# Reshaping a minibinder against an archaeal nucleotidyltransferase domain

The binder covers a largely nonpolar patch of strands, flanked by helices and loops, on an archaeal nucleotidyltransferase domain-containing protein. All structures and binding effects here are computed, not measured, and may be mistaken.

Target sequence: MFRGLWDEAVSAFSFRLRQELGNLLLCVVASPREDAQVKGANVLVVLAEDRFELRARVLEVARSVGREVKSITITPFITTAEDEYVIRVFQESWKRGTDA

Starting binder: QYLYVDPNAFKSKKQIRAVFRVVRLFIKASSSDSEEAKEYLKMIDEFMKLLDDSSTSFSEALAAFQPLLKRIFQ

Folding the sequences together gives this model.
């Protein structure tokens, strides 16, 4: 079927975020596949500032791109680099579920 | 695997390091078994050693971004 739909959706998502947020967008990282999730998220978005308006914009772009690519759901995990709670959550998931 | 990083959005070595710490954790959790992901994690670890070196300037850290971005954006 479509192995490239995830790549297209992530690229569109990243492009739209870069256009709307400019230098407030530090980083976008996608999982290799839509179903490769970390705490329910398949994309990591790192912002320069922790503002509700920016988080809402990211979620709106994810929904918009998901509607355009009907078989793809983008579920972003949104953070700044200074969010120690987020770092601990990722580390604990690594310890519990991924002892490989 | 997709990675976008805007080198012009960063304002300090400390911020670069903090972002790549989170990026590393996400890549490890989402794709730790692939050979491609192992290579990316190795490149990130080497880059973070450069950031930890007190003799490395912010400008030098930004310049080191380019090889990393090219290797990951494939």
């Amino acid at each position: 079927m479509f192995r490239g739909l995830w790549d297209e959706a992530v690229s569109a998502f990243s492009f739209r975020l870069r256009q709307e947020l400019g230098n407030l967008l530090l980083c976008v990282v996608a999982s290799p596949r839509e179903d490769a999730q970390v705490k329910g998220a398949n994309v990591l978005v790192v912002l320069a500032e922790d503002r509700f308006e920016l988080r809402a914009r990211v979620l709106e772009v994810a929904r918009s791109v998901g509607r355009e690519v009907k078989s793809i759901t983008i579920t972003p995990f949104i953070t700044t680099a200074e969010d120690e709670y987020v770092i601990r959550v990722f580390q604990e998931s690594w310890k519990r579920g991924t002892d490989a | 695997q997709y990675l976008y990083v805007d080198p012009n959005a960063f304002k300090s070595k400390k911020q670069i390091r903090a972002v790549f710490r989170v990026v590393r954790l996400f890549i490890k959790a989402s794709s730790s078994d692939s050979e491609e992901a192992k290579e990316y994690l190795k490149m990130i670890d080497e880059f973070m050693k450069l950031l930890d070196d007190s003799s490395t300037s912010f400008s030098e850290a930004l310049a080191a971004f380019q090889p990393l971005l090219k290797r990951i954006f494939q």

This 74-residue minibinder pairs its first strand with a target strand and lays its first helix alongside. Each step alters the working design, the best binder so far.

## Step 1

Q: Does Arg21Leu + Val22Ile + Ala29Asn bind less or more avidly than the working design?

A: Less avidly, by prediction. In the binder's helix, position 21 trades target Ile87 for Glu84 and Arg88, position 22 trades Leu44 for Cys27 and Ile87, and position 29 trades Val38 for Lys95. Binder Val23 and Phe26 lose target Val29, suggesting that the helix sits less snugly.

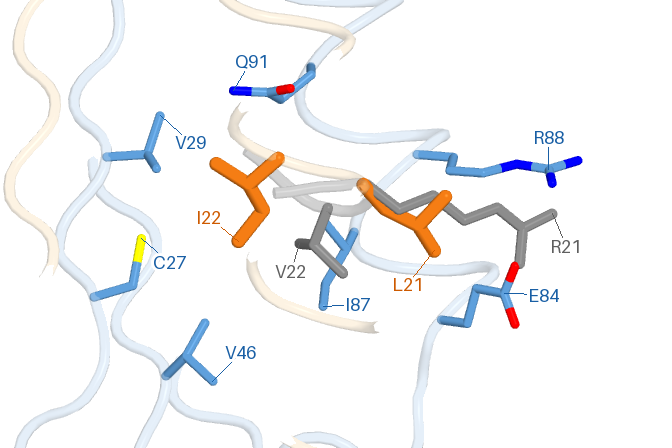
Val22Ile and Arg21Leu near target Cys27, Glu84, Ile87 and Arg88, with old side chains gray, new ones orange and target residues blue. Throughout, dashed lines are the polar contacts of just the one model drawn; the text follows the consensus of the predictions, so the two can differ.

## Step 2

Q: Does Arg21Leu + Asp53Gly weaken or strengthen the association?

A: It weakens the predicted association. Binder Leu21 leaves target Ile87 for Glu84, whose charge it cannot complement, while loop position 53 makes no lasting contact either way. The binder shifts, gaining a salt bridge to target Glu82 but losing nonpolar contacts with Leu44 and Val29.

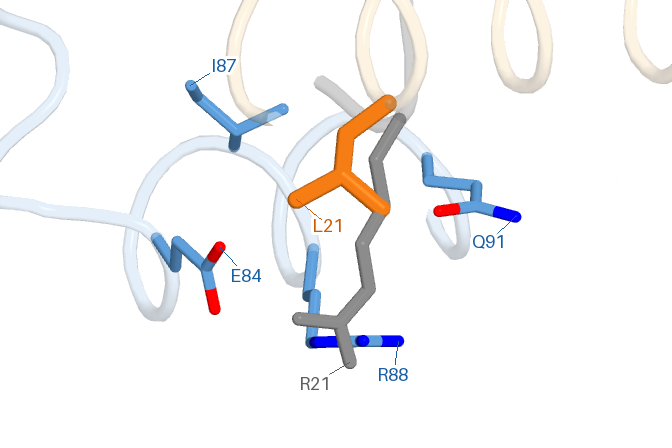
Arg21Leu beside target Glu84, Ile87 and Arg88.

## Step 3

Q: Is the interaction likely to be reinforced by Phe10Met + Phe26Leu?

A: No, it is predicted to be badly undermined, with no reliable placement of the binder. Binder Phe10 originally rests on target Leu26 from a loop, and the helix's Phe26 on Val29, Val38, Val43 and Leu44. Losing either broad ring could leave nonpolar surface uncovered.

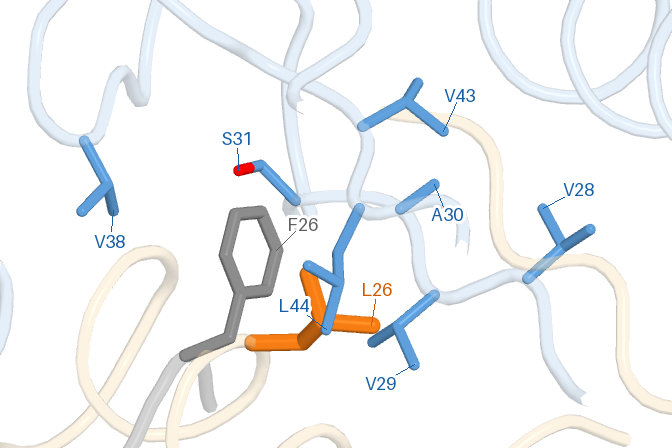
Phe26Leu, overlaid on the earlier pose, among target Val29, Val38, Val43 and Leu44.

## Step 4

Q: Does Val5Ala + Leu25Met outperform the working design at binding?

A: Yes, it outperforms in the model and becomes the working design. Binder loop position 5 still touches target Cys27, helix position 25 still meets Phe90, and binder Tyr4 gains packing on target Val28. Flexible methionine may settle better against the aromatic ring, but such similar contacts explain little.

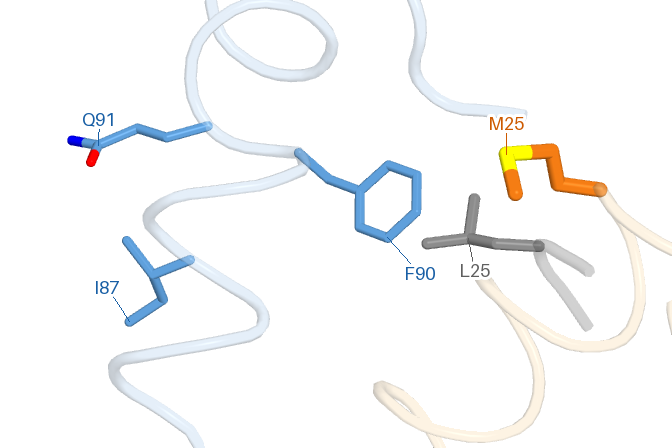
Leu25Met beside target Ile87, Phe90 and Gln91.

## Step 5

Q: Should Val19Ala + Phe26Leu bind worse than the working design?

A: Yes, it is expected to bind far worse, and its position is uncertain. Binder Val19, in the helix, covers target Cys27, Val46 and Ala81, and Phe26 fills the site around Val29. Shrinking both probably leaves gaps.

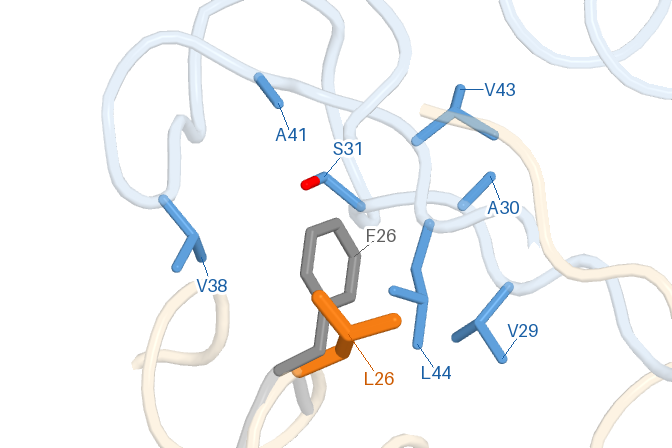
Phe26Leu, overlaid on the earlier pose, near target Val29, Val38 and Leu44.

## Step 6

Q: Does Gln15Phe + Arg21Ile bind less or more avidly?

A: Far less avidly, the model suggests, and no dependable pose emerges. In the working design's helix, Gln15 touches target Ala81 and Arg21 has no stable partner. A bulky ring might crowd the target's loop, though either change could be responsible.

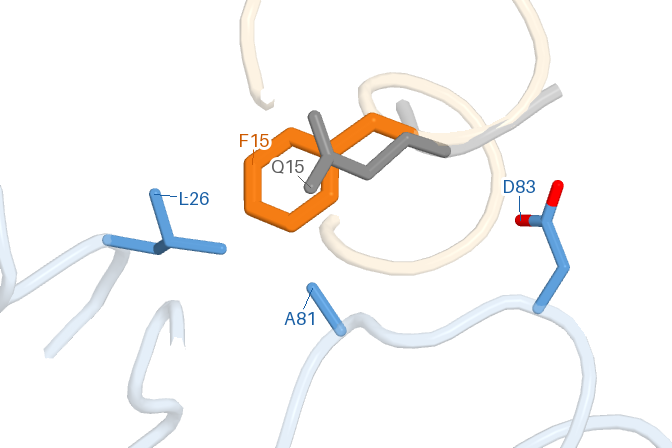
Gln15Phe, overlaid on the earlier pose, near target Leu26, Ala81 and Asp83.

## Step 7

Q: Does Tyr4Arg + Arg24Leu weaken or strengthen the association?

A: The modelled association weakens. Binder strand position 4 keeps its backbone bond to target Val28 but exchanges packing on Arg18, Leu25 and Val28 for Ser14. Arginine probably covers this patch less well than tyrosine. Binder Asp6 also loses its backbone bond to target Leu26, while helix position 24 has no steady contact before or after.

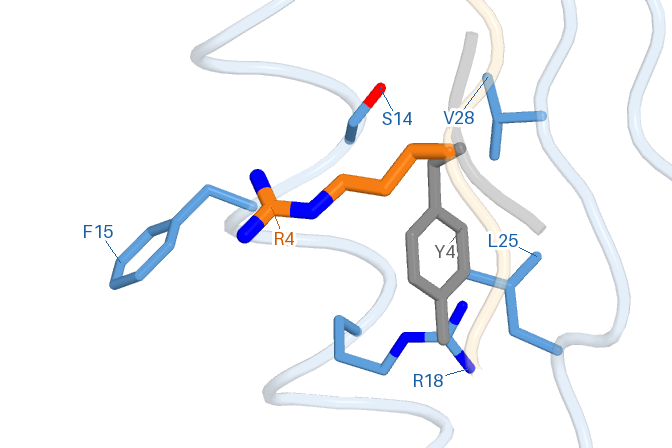
Tyr4Arg near target Ser14, Arg18, Leu25 and Val28.

## Step 8

Q: Is the interaction likely to be reinforced by Phe10Tyr + Val22Arg + Ser30Val?

A: Yes, it is predicted to be reinforced, and this becomes the working design. Binder Arg22 gives up valine's contacts with target Leu44 and Phe90 to hydrogen-bond with the backbone of Thr80, Ala81 and Asp83 and form a salt bridge with Glu84. Its long, positive side chain suits that acidic loop, and also packs on target Val86 and Ile87.

Binder Tyr10 stays on target Leu26 and adds a hydrogen bond to its backbone. Binder Val30 extends serine's contact with target Ser31 to Ala36, Gln37 and Val38, and binder Arg21 also pairs with target Glu84. Any of the three changes may contribute.

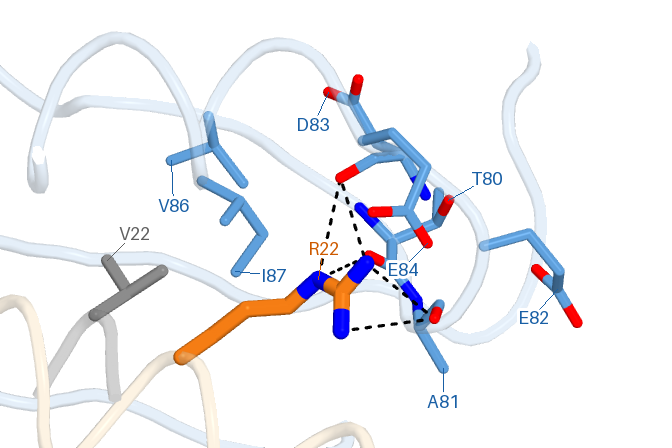
Val22Arg beside target Thr80, Ala81, Asp83 and Glu84.

## Step 9

Q: Does Tyr4His + Ala9Gly + Arg21Val outperform the working design?

A: No, it underperforms in the prediction. Binder His4 gains a hydrogen bond to target Arg18 but loses Leu25. Binder Gly9 only grazes target Asn23, on which alanine packs, and Val21 forfeits the Glu84 salt bridge and most contact with Ile87. The smaller residues seem to fall short.

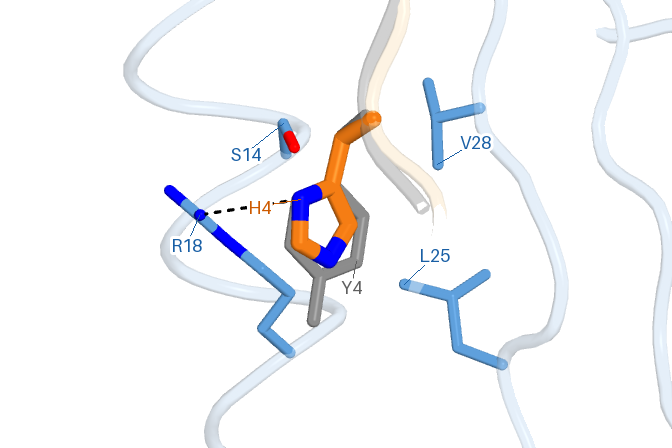
Tyr4His near target Arg18, Leu25 and Val28.

## Step 10

Q: Should Gln1Met + Met25Lys bind worse than the working design?

A: Yes, much worse by prediction, with no trustworthy placement. The binder's terminal Gln1 hydrogen-bonds to the backbone of target Ala30, and Met25 lies against Ile87, Phe90 and Gln91. Putting a charge on that mostly greasy surface is plausibly costly, although the changes are not separated.

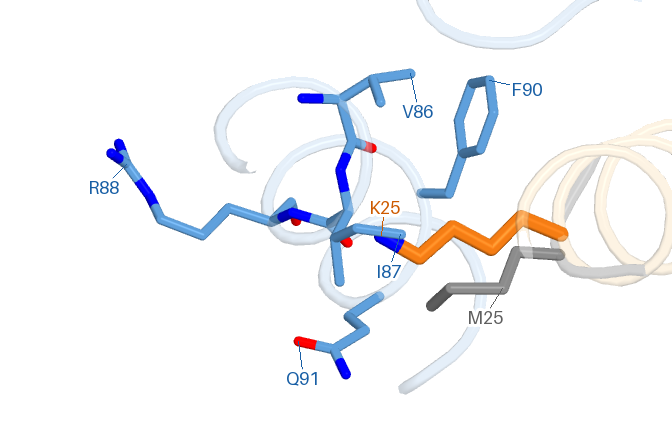
Met25Lys, overlaid on the earlier pose, beside target Ile87, Phe90 and Gln91.

## Step 11

Q: Does Val23Leu + Phe26Val bind less or more avidly?

A: Much less avidly in the model, which cannot place it with confidence. Binder Val23 and Phe26 both rest on target Val29, and the ring also reaches Val38, Leu44 and Phe90. A longer residue at 23 probably cannot make up for the missing ring.

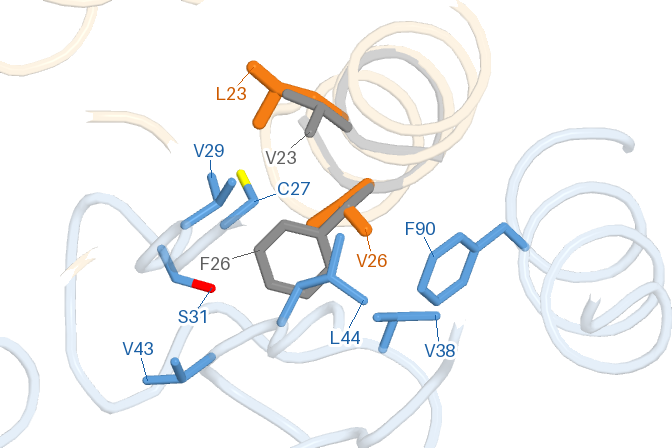
Phe26Val and Val23Leu, overlaid on the earlier pose, near target Val29, Leu44 and Phe90.

## Step 12

Q: Does Arg22Leu + Lys28Ile weaken or strengthen the association?

A: It greatly weakens the computed association. Binder Leu22 keeps target Ile87 but cannot supply arginine's hydrogen bonds or salt bridge, a likely cause. Further along the helix, Ile28 loses lysine's contact with target Trp94, which binder Ala29 picks up.

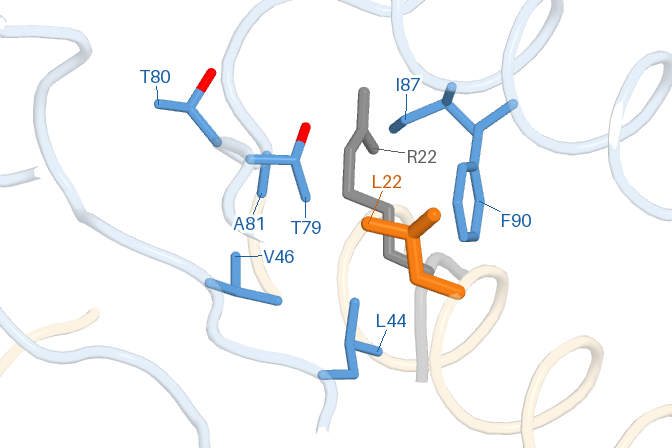
Arg22Leu near target Thr80, Ala81 and Ile87.

## Step 13

Q: Is the interaction likely to be reinforced by Val19His + Phe26Tyr?

A: No, it is expected to be severely undermined, and the pose is unresolved. Binder Val19 packs on target Leu26, Cys27 and Val46, and Phe26 sits among mostly nonpolar side chains. Both changes add bulk and polarity where hydrogen-bond partners may be scarce.

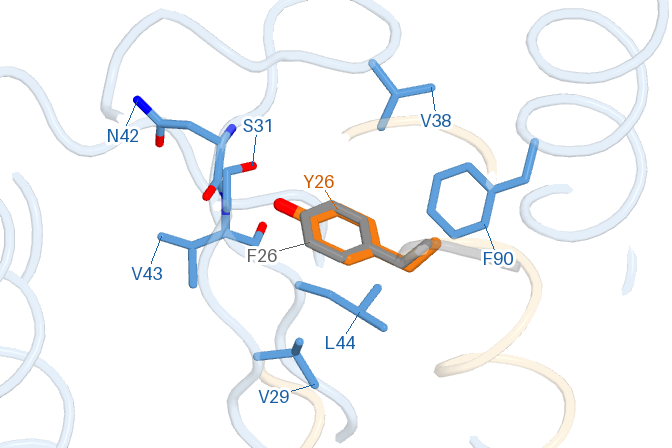
Phe26Tyr, overlaid on the earlier pose, among target Val29, Val38, Leu44 and Phe90.

## Step 14

Q: Does Tyr10Ala + Arg22Leu + Phe26Val outperform the working design?

A: No, its predicted binding falls far short. The binder shifts, with Ala10 only brushing target Leu26 and Val26 hardly reaching Val29. Binder Leu22 packs on target Cys27, Val29, Leu44 and Ile87, apparently too little to replace arginine's polar bonds and both rings.

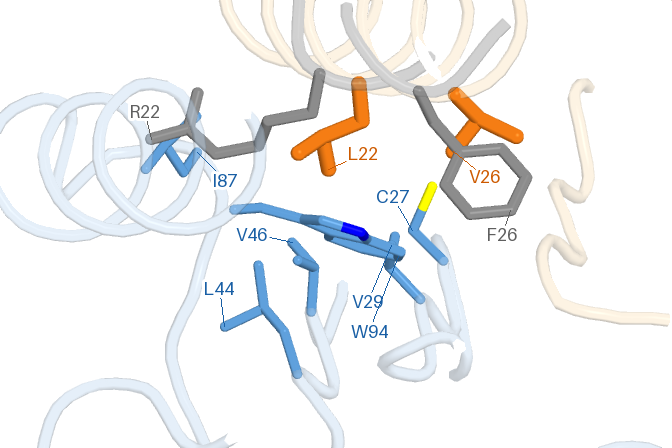
Arg22Leu and Phe26Val, with the old binder overlaid on the new pose, near target Cys27, Val29, Leu44 and Ile87.

## Step 15

Q: Should Leu3Pro + Asn8Gln + Phe26Met bind worse than the working design?

A: Yes, it is predicted to bind far worse, without a credible pose. Binder Leu3 packs on target Val29, and proline there may distort the strand. Binder loop residue Asn8 only skims target Asn23, so probably matters less. Methionine at 26 is nonpolar but lacks the ring's flat bulk.

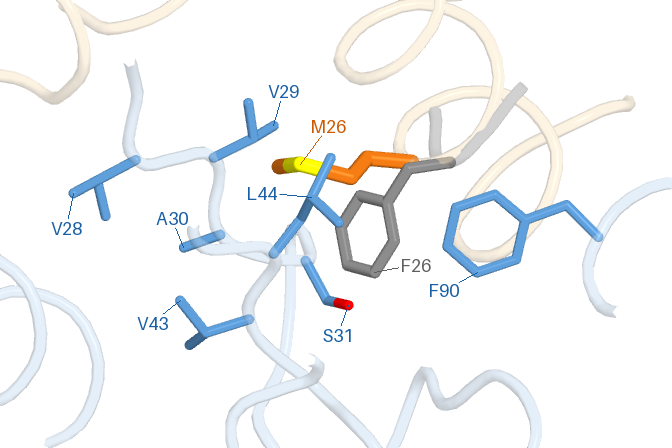
Phe26Met, overlaid on the earlier pose, near target Val29, Leu44 and Phe90.

## Step 16

Q: Does Tyr2Arg + Ala5Asn + Arg22Met bind less or more avidly?

A: Far less avidly, as modelled. Binder Arg2 loses tyrosine's packing on target Val10 and Ser14 and its bonds to Ser14 and Ala30. Position 5 stays marginal. Binder Met22 touches target Val46 and Ile87 but loses the bonds to the acidic loop, suggesting that length alone cannot replace arginine.

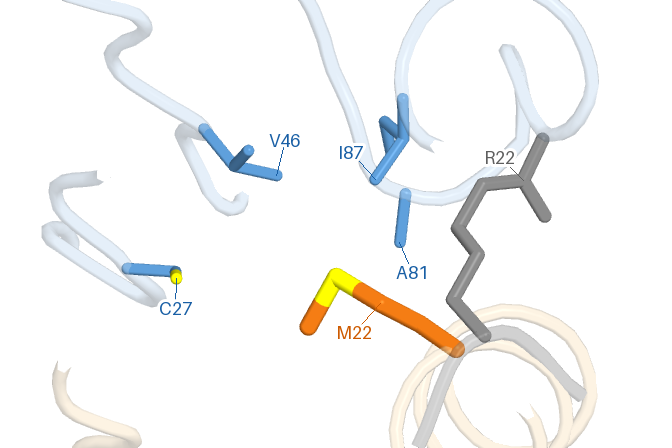
Arg22Met, with the old binder overlaid on the new pose, near target Val46, Ala81 and Ile87.

## What the target wants

The best design comes from step 8 and carries Val5Ala + Phe10Tyr + Val22Arg + Leu25Met + Ser30Val. It is predicted to bind far better than the start, with a confidently modelled interface.

Final binder: QYLYADPNAYKSKKQIRAVFRRVRMFIKAVSSDSEEAKEYLKMIDEFMKLLDDSSTSFSEALAAFQPLLKRIFQ

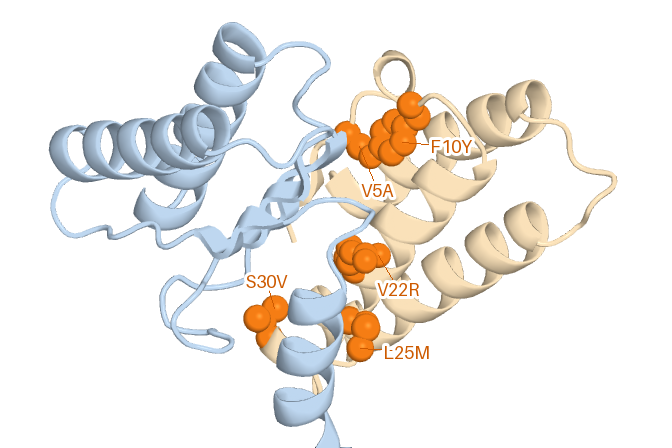
The final complex, with the target pale blue, the binder pale orange and side chains that differ from the start as orange spheres.

The predictions favor a binder strand that pairs with target Val28 and Ala30, with tyrosines at 2 and 4, followed by a loop with Tyr10 on target Leu26. On the helix they favor Phe26 in the nonpolar site around target Val29, flanked by valines at 19, 23 and 30, with Met25 against target Phe90. They also favor arginines at 21 and 22 facing target Glu84, with Arg22 bonding to the neighboring backbone.

They disfavor replacing binder Phe26, even with tyrosine, swapping either arginine for a nonpolar residue, and putting charge at 25 or proline in the strand. Because every variant combines changes, these preferences for individual positions remain inferences.